# Fitting a nanobody to the helical face of a Smg homolog

A tryptophan sits in the middle of this site, on a helix, with acidic and hydrophobic side chains around it. The target is the protein Smg homolog from Gammaproteobacteria, and the binder is a 115-residue nanobody. Every structure here is predicted and every binding outcome is inferred from those predictions, with nothing measured.

Target sequence: MYTVEEYRKIDTAGQGFLMFLEQINVLDATTREMVIDRVMDLDAASISLEDLKWVVLMVLFNVPGKETAYAQMEDLIFDEVDGPLH

Starting nanobody: QVQLQESGGGLVQAGGSLRLSCAASGSISGIRSRTWYRQAPGKQREWVATMTSYGLKLYASSVEGRFTLSRDNAKNTVYLQMNSLKPEDTAVYYCNLLLDTGRYWGQGTQVTVSS

Folding the sequences together gives this model.
Amino acid sequence: MYTVEEYRKIDTAGQGFLMFLEQINVLDATTREMVIDRVMDLDAASISLEDLKWVVLMVLFNVPGKETAYAQMEDLIFDEVDGPLH
Amino acid sequence: QVQLQESGGGLVQAGGSLRLSCAASGSISGIRSRTWYRQAPGKQREWVATMTSYGLKLYASSVEGRFTLSRDNAKNTVYLQMNSLKPEDTAVYYCNLLLDTGRYWGQGTQVTVSS
Repeated sequence: MYTVEEYRKIDTAGQGFLMFLEQINVLDATTREMVIDRVMDLDAASISLEDLKWVVLMVLFNVPGKETAYAQMEDLIFDEVDGPLH
Repeated sequence: QVQLQESGGGLVQAGGSLRLSCAASGSISGIRSRTWYRQAPGKQREWVATMTSYGLKLYASSVEGRFTLSRDNAKNTVYLQMNSLKPEDTAVYYCNLLLDTGRYWGQGTQVTVSS
């Protein structure tokens, strides 16, 4: 559940993206909260979805034992550039 | 087509500093991120730091507070200022650009930190 302040910084698309990552086990509740905490520490009024993906990657890299989730997240970022066919 | 050239590596004693540069040339359009990776002998490549398209700077916890990203858009160059270097920072450092057209890698620059 998001506070009003979190709702302002992470829009509906970003919230949906974090929910999707949790459903596919890239994030768990602990790492999701770490992502939200790092976003709330930013000086920006809001975060783009593209920047949110990099915050997720950073959190996963920095938590021991999340190497598989990190690899999945890195693939998600790079697969968007390559497009549906490659 | 994009070409990347890393520079600024070398041999330095622990506690020292180096500044790495990654200069991009060619058809530079739509940069989505600028990332530094490193690879030590016998290890897999590891993420070090990323500057996003909106200027957000993110760091691996092992380097946060010691390494700083900056850029010079006129020169299409990103920098990694590395302070308080440790022997575990020894690696080949690679620059990666993520563009709308794909991913591009430099050839790498060796950083060696002696104790």

Numbering runs sequentially along each chain and follows no antibody scheme. The tryptophan is the target's Trp54, and binder residues Ser33, Thr50, Thr52 and Leu58 start out gathered around it. The binder's framework lies against target Met58 and Phe61, while CDR3 reaches target Phe78 and Val81.

## T101V

With T101V in place, the target is predicted to be engaged about as well as by the starting design. Thr101, in CDR3, only grazes target Val81, and the similarly sized valine makes no lasting contact. There seems to be little here to gain or lose, and the start remains the best design so far.

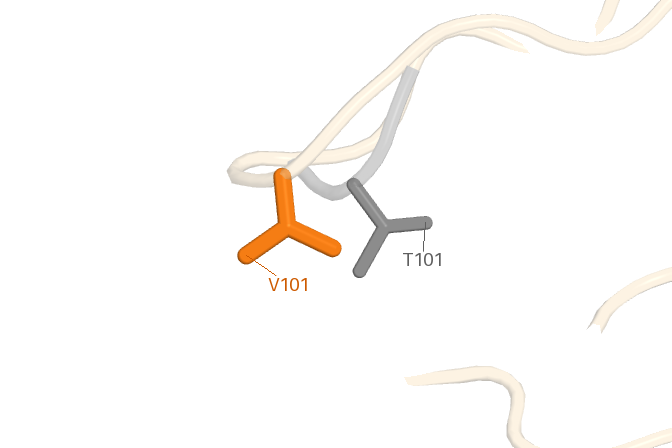
T101V, with the old side chain gray and the new one orange; target residues, blue in these close-ups, are too distant to appear here. Here and below, any dashes link polar atoms that lie close in one sampled model; the text goes by what most predictions agree on, which may be fewer bonds.

## N96Y

With N96Y, the binder is predicted to hold the target far less tightly. Asn96, at the base of CDR3, brushes target Phe78, whereas the tyrosine candidate cannot be placed reliably on the target. A large ring may simply not fit there, so Asn96 stays.

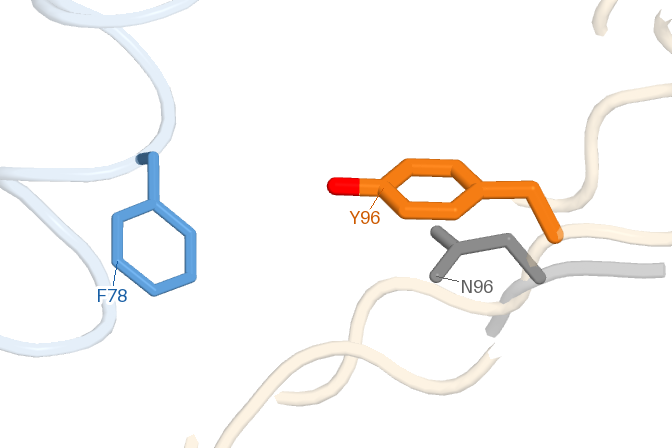
N96Y beside the target's Phe78.

## D100F

Modelled engagement of the target by the D100F variant persists essentially unchanged. Aspartate and phenylalanine both just skim target Val81 from this CDR3 position. A hydrophobic ring needs a surface to bury itself against, and this one apparently finds too little. The swap is not kept.

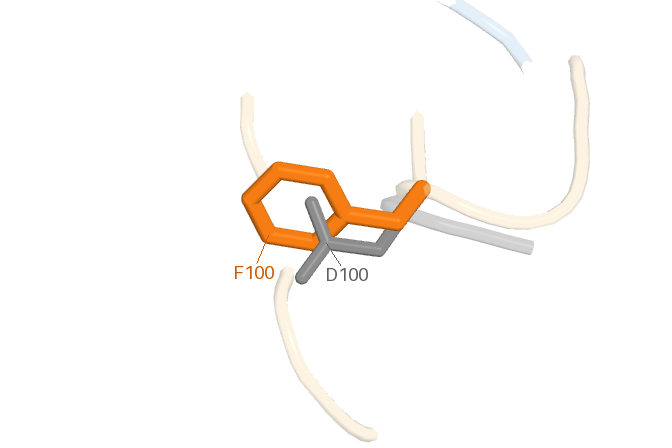
D100F, with no target residue near enough to draw.

## R32Q

If you make R32Q in this binder, predicted binding goes down. Arg32, in CDR1, forms salt bridges with target Glu50 and Glu80 and rests against Glu50 and Val81. The glutamine candidate has no dependable binding geometry, plausibly because a neutral amide cannot replace that charge pairing. Arg32 stays.

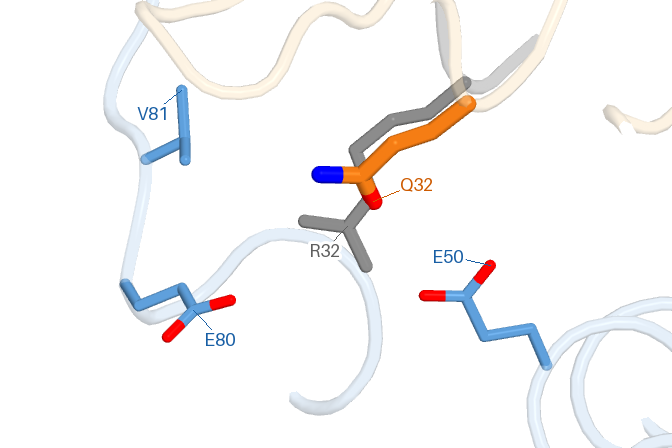
R32Q with the target's Glu50, Glu80 and Val81.

## L99D

With L99D in place, the target is modelled as engaged about as well as by the best design so far. Either side chain at this CDR3 position makes only glancing contact with target Val81. Elsewhere, the backbone hydrogen bond from binder Tyr59 to target Asn62 disappears at no evident cost. The swap is left behind.

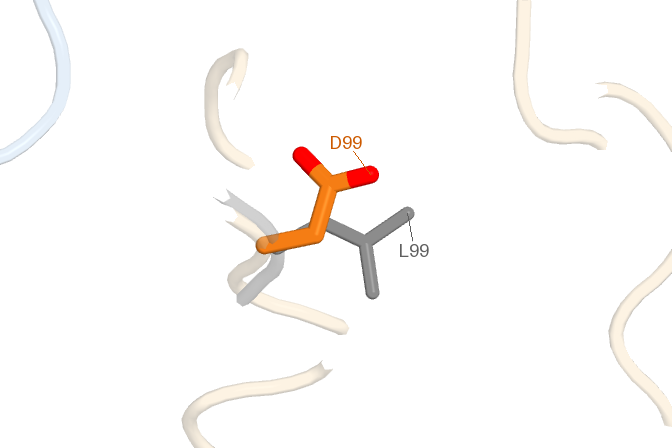
L99D, with no target residue within drawing range.

## R32Y/L98W/R103F

With R32Y/L98W/R103F, the binder is expected to bind far less tightly. The candidate has no trustworthy pose. It gives up Arg32's salt bridges and the one from CDR3's Arg103 to target Asp82, and it enlarges binder Leu98, which sits against target Phe78 and Val81. Lost charge pairing and crowding are both plausible causes, and none of the swaps is kept.

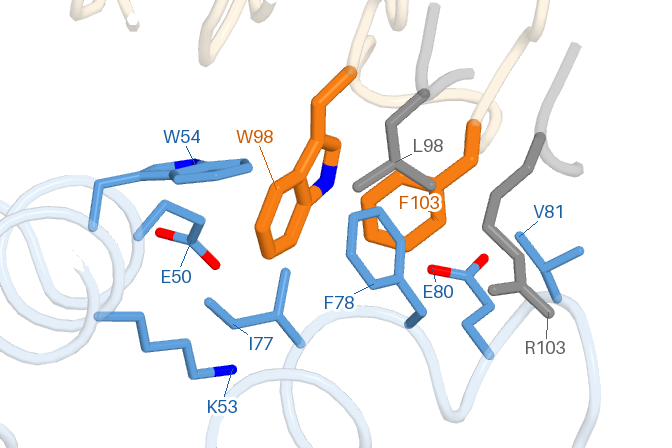
L98W and R103F among target residues including Trp54, Phe78 and Val81.

## T50S/T52S/Y54F

Predicted engagement by the T50S/T52S/Y54F variant wanes sharply. In CDR2, Thr50 and Thr52 lean on target Trp54, Thr52 hydrogen bonds to target Asp51, and Tyr54 lies against target Ser48 and Asp51. The swaps look conservative, yet no convincing complex emerges and the candidate is dropped. The threonine methyl groups may matter for packing against the tryptophan, although neither is tested alone.

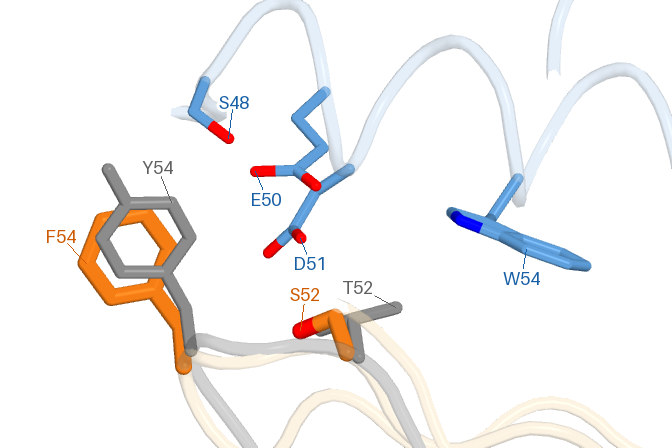
Y54F and T52S, laid onto the earlier design's pose, with target Ser48, Glu50, Asp51 and Trp54.

## Y54N

If you make Y54N, predicted binding to the target goes up. Where the CDR2 tyrosine merely rests on target Ser48 and Asp51, asparagine hydrogen bonds to both and still packs against Asp51. A compact amide seems to suit this polar corner, enough to outweigh the loss of binder Arg32's packing on target Glu50 and binder Tyr59's backbone bond to target Asn62. This becomes the best design so far.

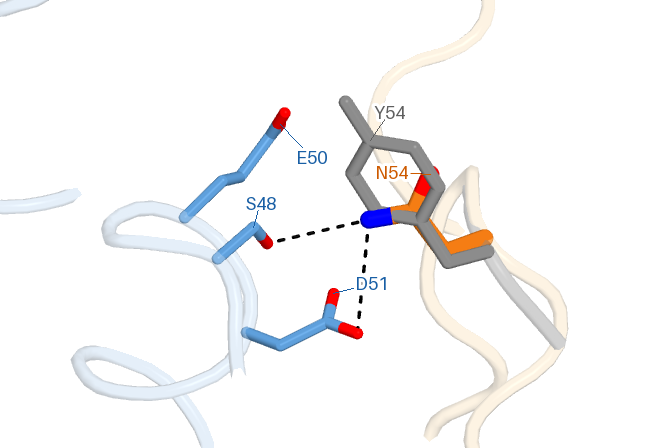
Y54N with the target's Ser48, Glu50 and Asp51.

## R32F/N54K/L56N

With R32F/N54K/L56N in place, predicted engagement is far worse than for the best design so far. The binder loses Arg32's charge, Asn54's hydrogen-bonding amide and the hydrophobic Leu56, which touches target Leu42 and Asp51 from CDR2. With no reliable pose to inspect, any of these could be responsible. The candidate is set aside.

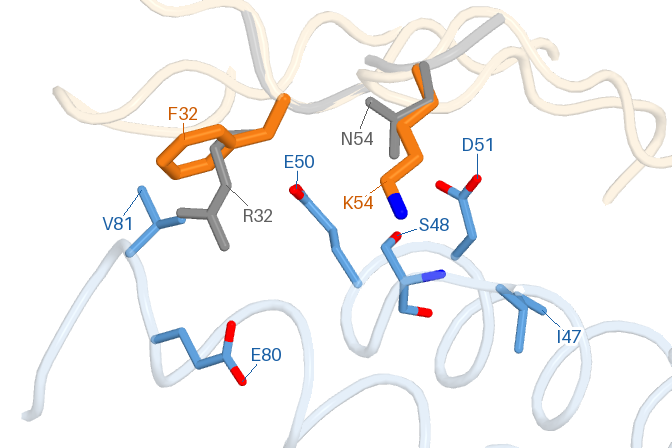
R32F and N54K, overlaid on the earlier design's pose, near target Ser48, Glu50, Asp51 and Glu80.

## R32Q/S33Y/G102L

With R32Q/S33Y/G102L, the modelled binder appears to bind less tightly. In CDR1, Tyr33 keeps serine's contact with target Trp54, adds packing on Glu50 and hydrogen bonds to Asp51. Binder Tyr59 also regains its backbone bond to target Asn62.

However, neither Gln32 nor CDR3's Leu102 holds on to the target, binder Thr52 comes off Trp54, and binder Asn54 loses its bond to target Ser48. The new contacts apparently cannot repay these losses, which include Arg32's salt bridges. Nothing is carried forward.

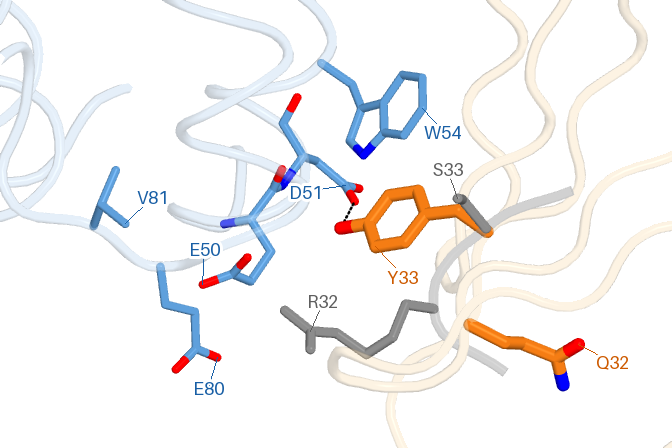
S33Y and R32Q with target Glu50, Asp51, Trp54, Glu80 and Val81.

## S33T/T50D/D100N

Computed engagement by the S33T/T50D/D100N variant falls steeply. Binder Ser33 and Thr50 both touch target Trp54, while Asp100 is peripheral. The candidate's placement is uncertain, but burying an aspartate against the tryptophan, on an already acidic surface, is a reasonable suspect. All three swaps are discarded.

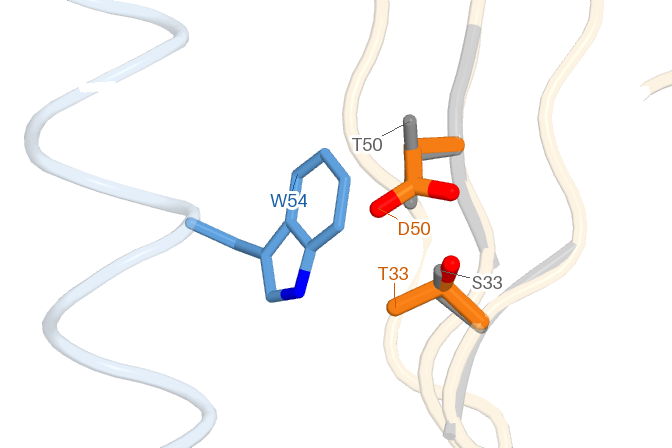
T50D and S33T, laid onto the earlier design's pose, around target Trp54.

## R103Y

If you make R103Y, modelled binding goes up. In the best design so far, binder Arg103 lies against target Phe78 but no longer shows its original salt bridge to Asp82. Tyrosine keeps the Phe78 contact, and binder Asn96 now settles against that ring too. An aromatic partner probably suits this patch better than an unpaired charge. R103Y joins Y54N in the best design so far.

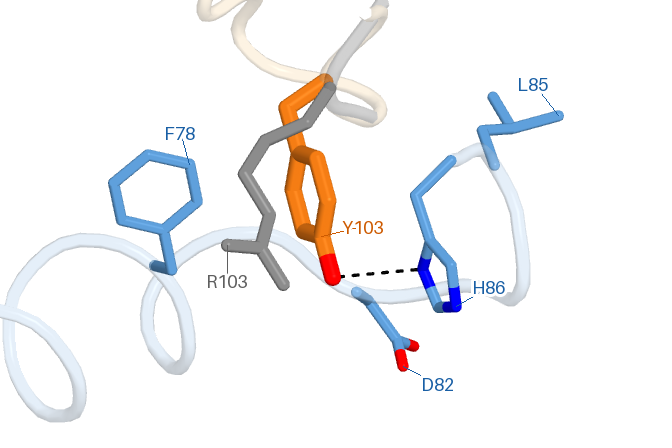
R103Y with the target's Phe78, Asp82, Leu85 and His86.

## N54R/K57E/Y103R

With N54R/K57E/Y103R in place, the target is predicted to be engaged worse than by the best design so far. Binder Arg54 touches target Ser48 but lacks asparagine's hydrogen bonds. Arg103 still meets target Phe78, although binder Asn96 slips off it, and position 57 in CDR2 makes no steady contact either way. A hydrogen bond gained from binder Ser53 to target Glu50 does not compensate. Undoing both earlier gains is the likely cause, and the candidate is dropped.

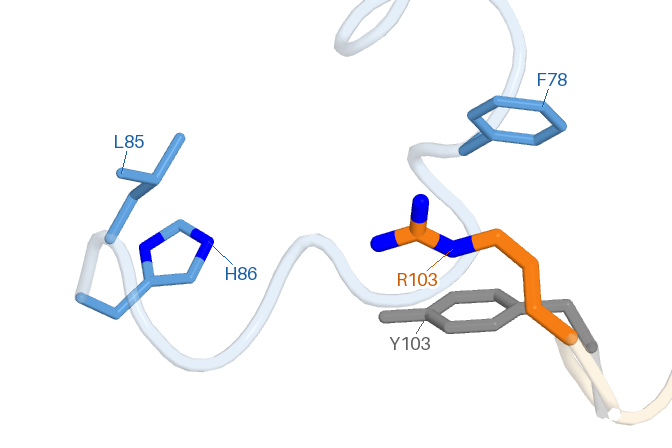
Y103R with the target's Phe78, Leu85 and His86.

## R32Y

With R32Y, the binder is predicted to bind far less tightly. In the best design so far, binder Arg32 forms a salt bridge with target Glu80, and with tyrosine there is no credible pose. This lone swap suggests that a neutral ring is a poor substitute for a long, positive side chain among glutamates. Arg32 is retained.

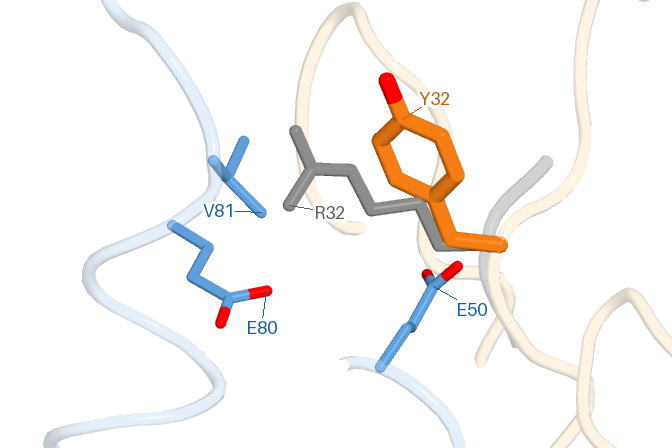
R32Y with the target's Glu50, Glu80 and Val81.

## L58S/N96P/Y103R

Predicted engagement by the L58S/N96P/Y103R variant wanes greatly. Binder Leu58, in CDR2, spans target Trp54, Val55 and Met58, a hydrophobic stretch that serine is probably too small and polar to cover. The other swaps alter residues packed against target Phe78, and proline could also distort CDR3. No well-defined complex is available to separate these effects, and the candidate is rejected.

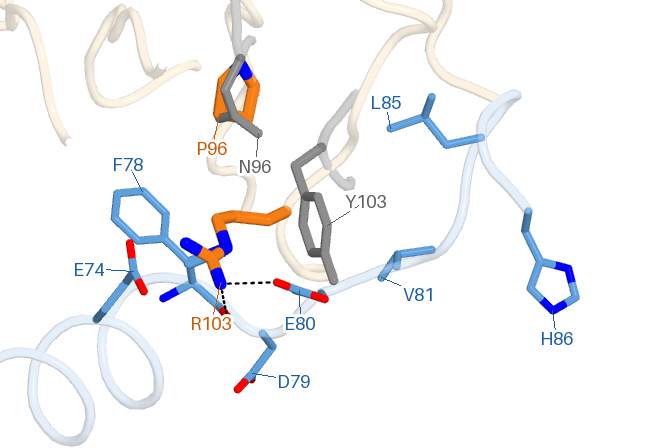
Y103R and N96P among target residues including Glu74, Phe78, Val81 and Leu85.

## R34M/Y59F/T101V

If you make R34M/Y59F/T101V, predicted binding goes up. Position 34, in CDR1, has no stable target contact before or after. Position 59, in CDR2, still only brushes target Met58 and Asn62, and CDR3's Val101 grazes target Val81 and Asp82, much as threonine does.

Binder Arg32 regains its packing on target Glu50, which hints at an indirect effect, but the swapped residues' own contacts do not explain the gain. T101V alone is neutral in the starting design, and no single swap can take the credit. All three are kept.

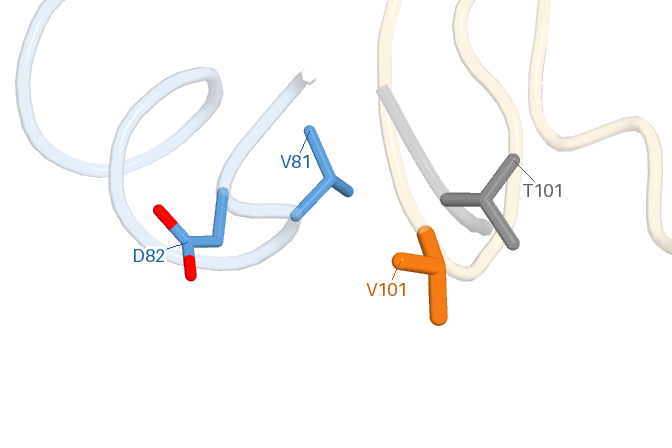
T101V with the target's Val81 and Asp82.

## The resulting design: R34M/Y54N/Y59F/T101V/R103Y

The best design overall is predicted to bind far better than the start, and its interface is modelled with confidence.

Final sequence: QVQLQESGGGLVQAGGSLRLSCAASGSISGIRSMTWYRQAPGKQREWVATMTSNGLKLFASSVEGRFTLSRDNAKNTVYLQMNSLKPEDTAVYYCNLLLDVGYYWGQGTQVTVSS

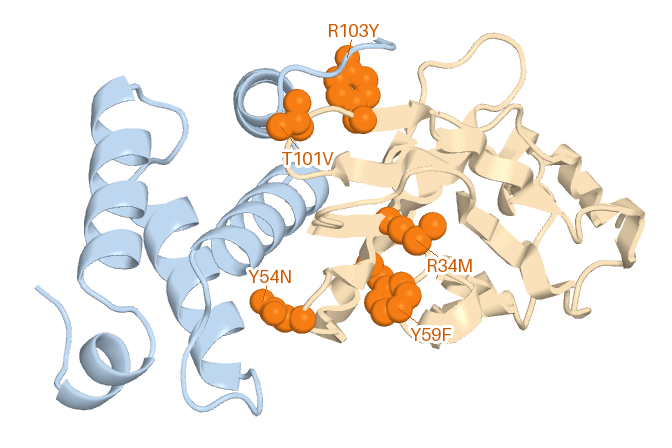
The whole final complex, with the target pale blue, the binder pale orange and side chains that differ from the start as orange spheres.

## What this target wants from a binder

The predictions favor close, uncharged packing around target Trp54, supplied by binder Ser33, Thr35, Thr50, Thr52 and Leu58. Candidates that shrink these side chains or add a charge among them fare badly, though always with several swaps at once. The framework contributes contacts that no swap tests: binder Trp47 with target Met58 and Phe61, binder Tyr37 with target Glu74, binder Ser61 with target Asn62, and binder Glu64 with target Arg38.

Around that core, the predictions favor arginine at binder position 32 for target Glu50 and Glu80, asparagine at 54 for target Ser48 and Asp51, and tyrosine at 103, alongside Asn96 and Leu98, for target Phe78. Single swaps at binder positions 99 to 101 change little.

On the same predicted evidence, avoid replacing Arg32 with a neutral residue or putting a bulky ring at binder position 96. Don't assume that an acidic target rewards positive charge everywhere, either: arginine is favored at 32, where it forms salt bridges, while the best candidates carry neutral side chains at 54 and 103.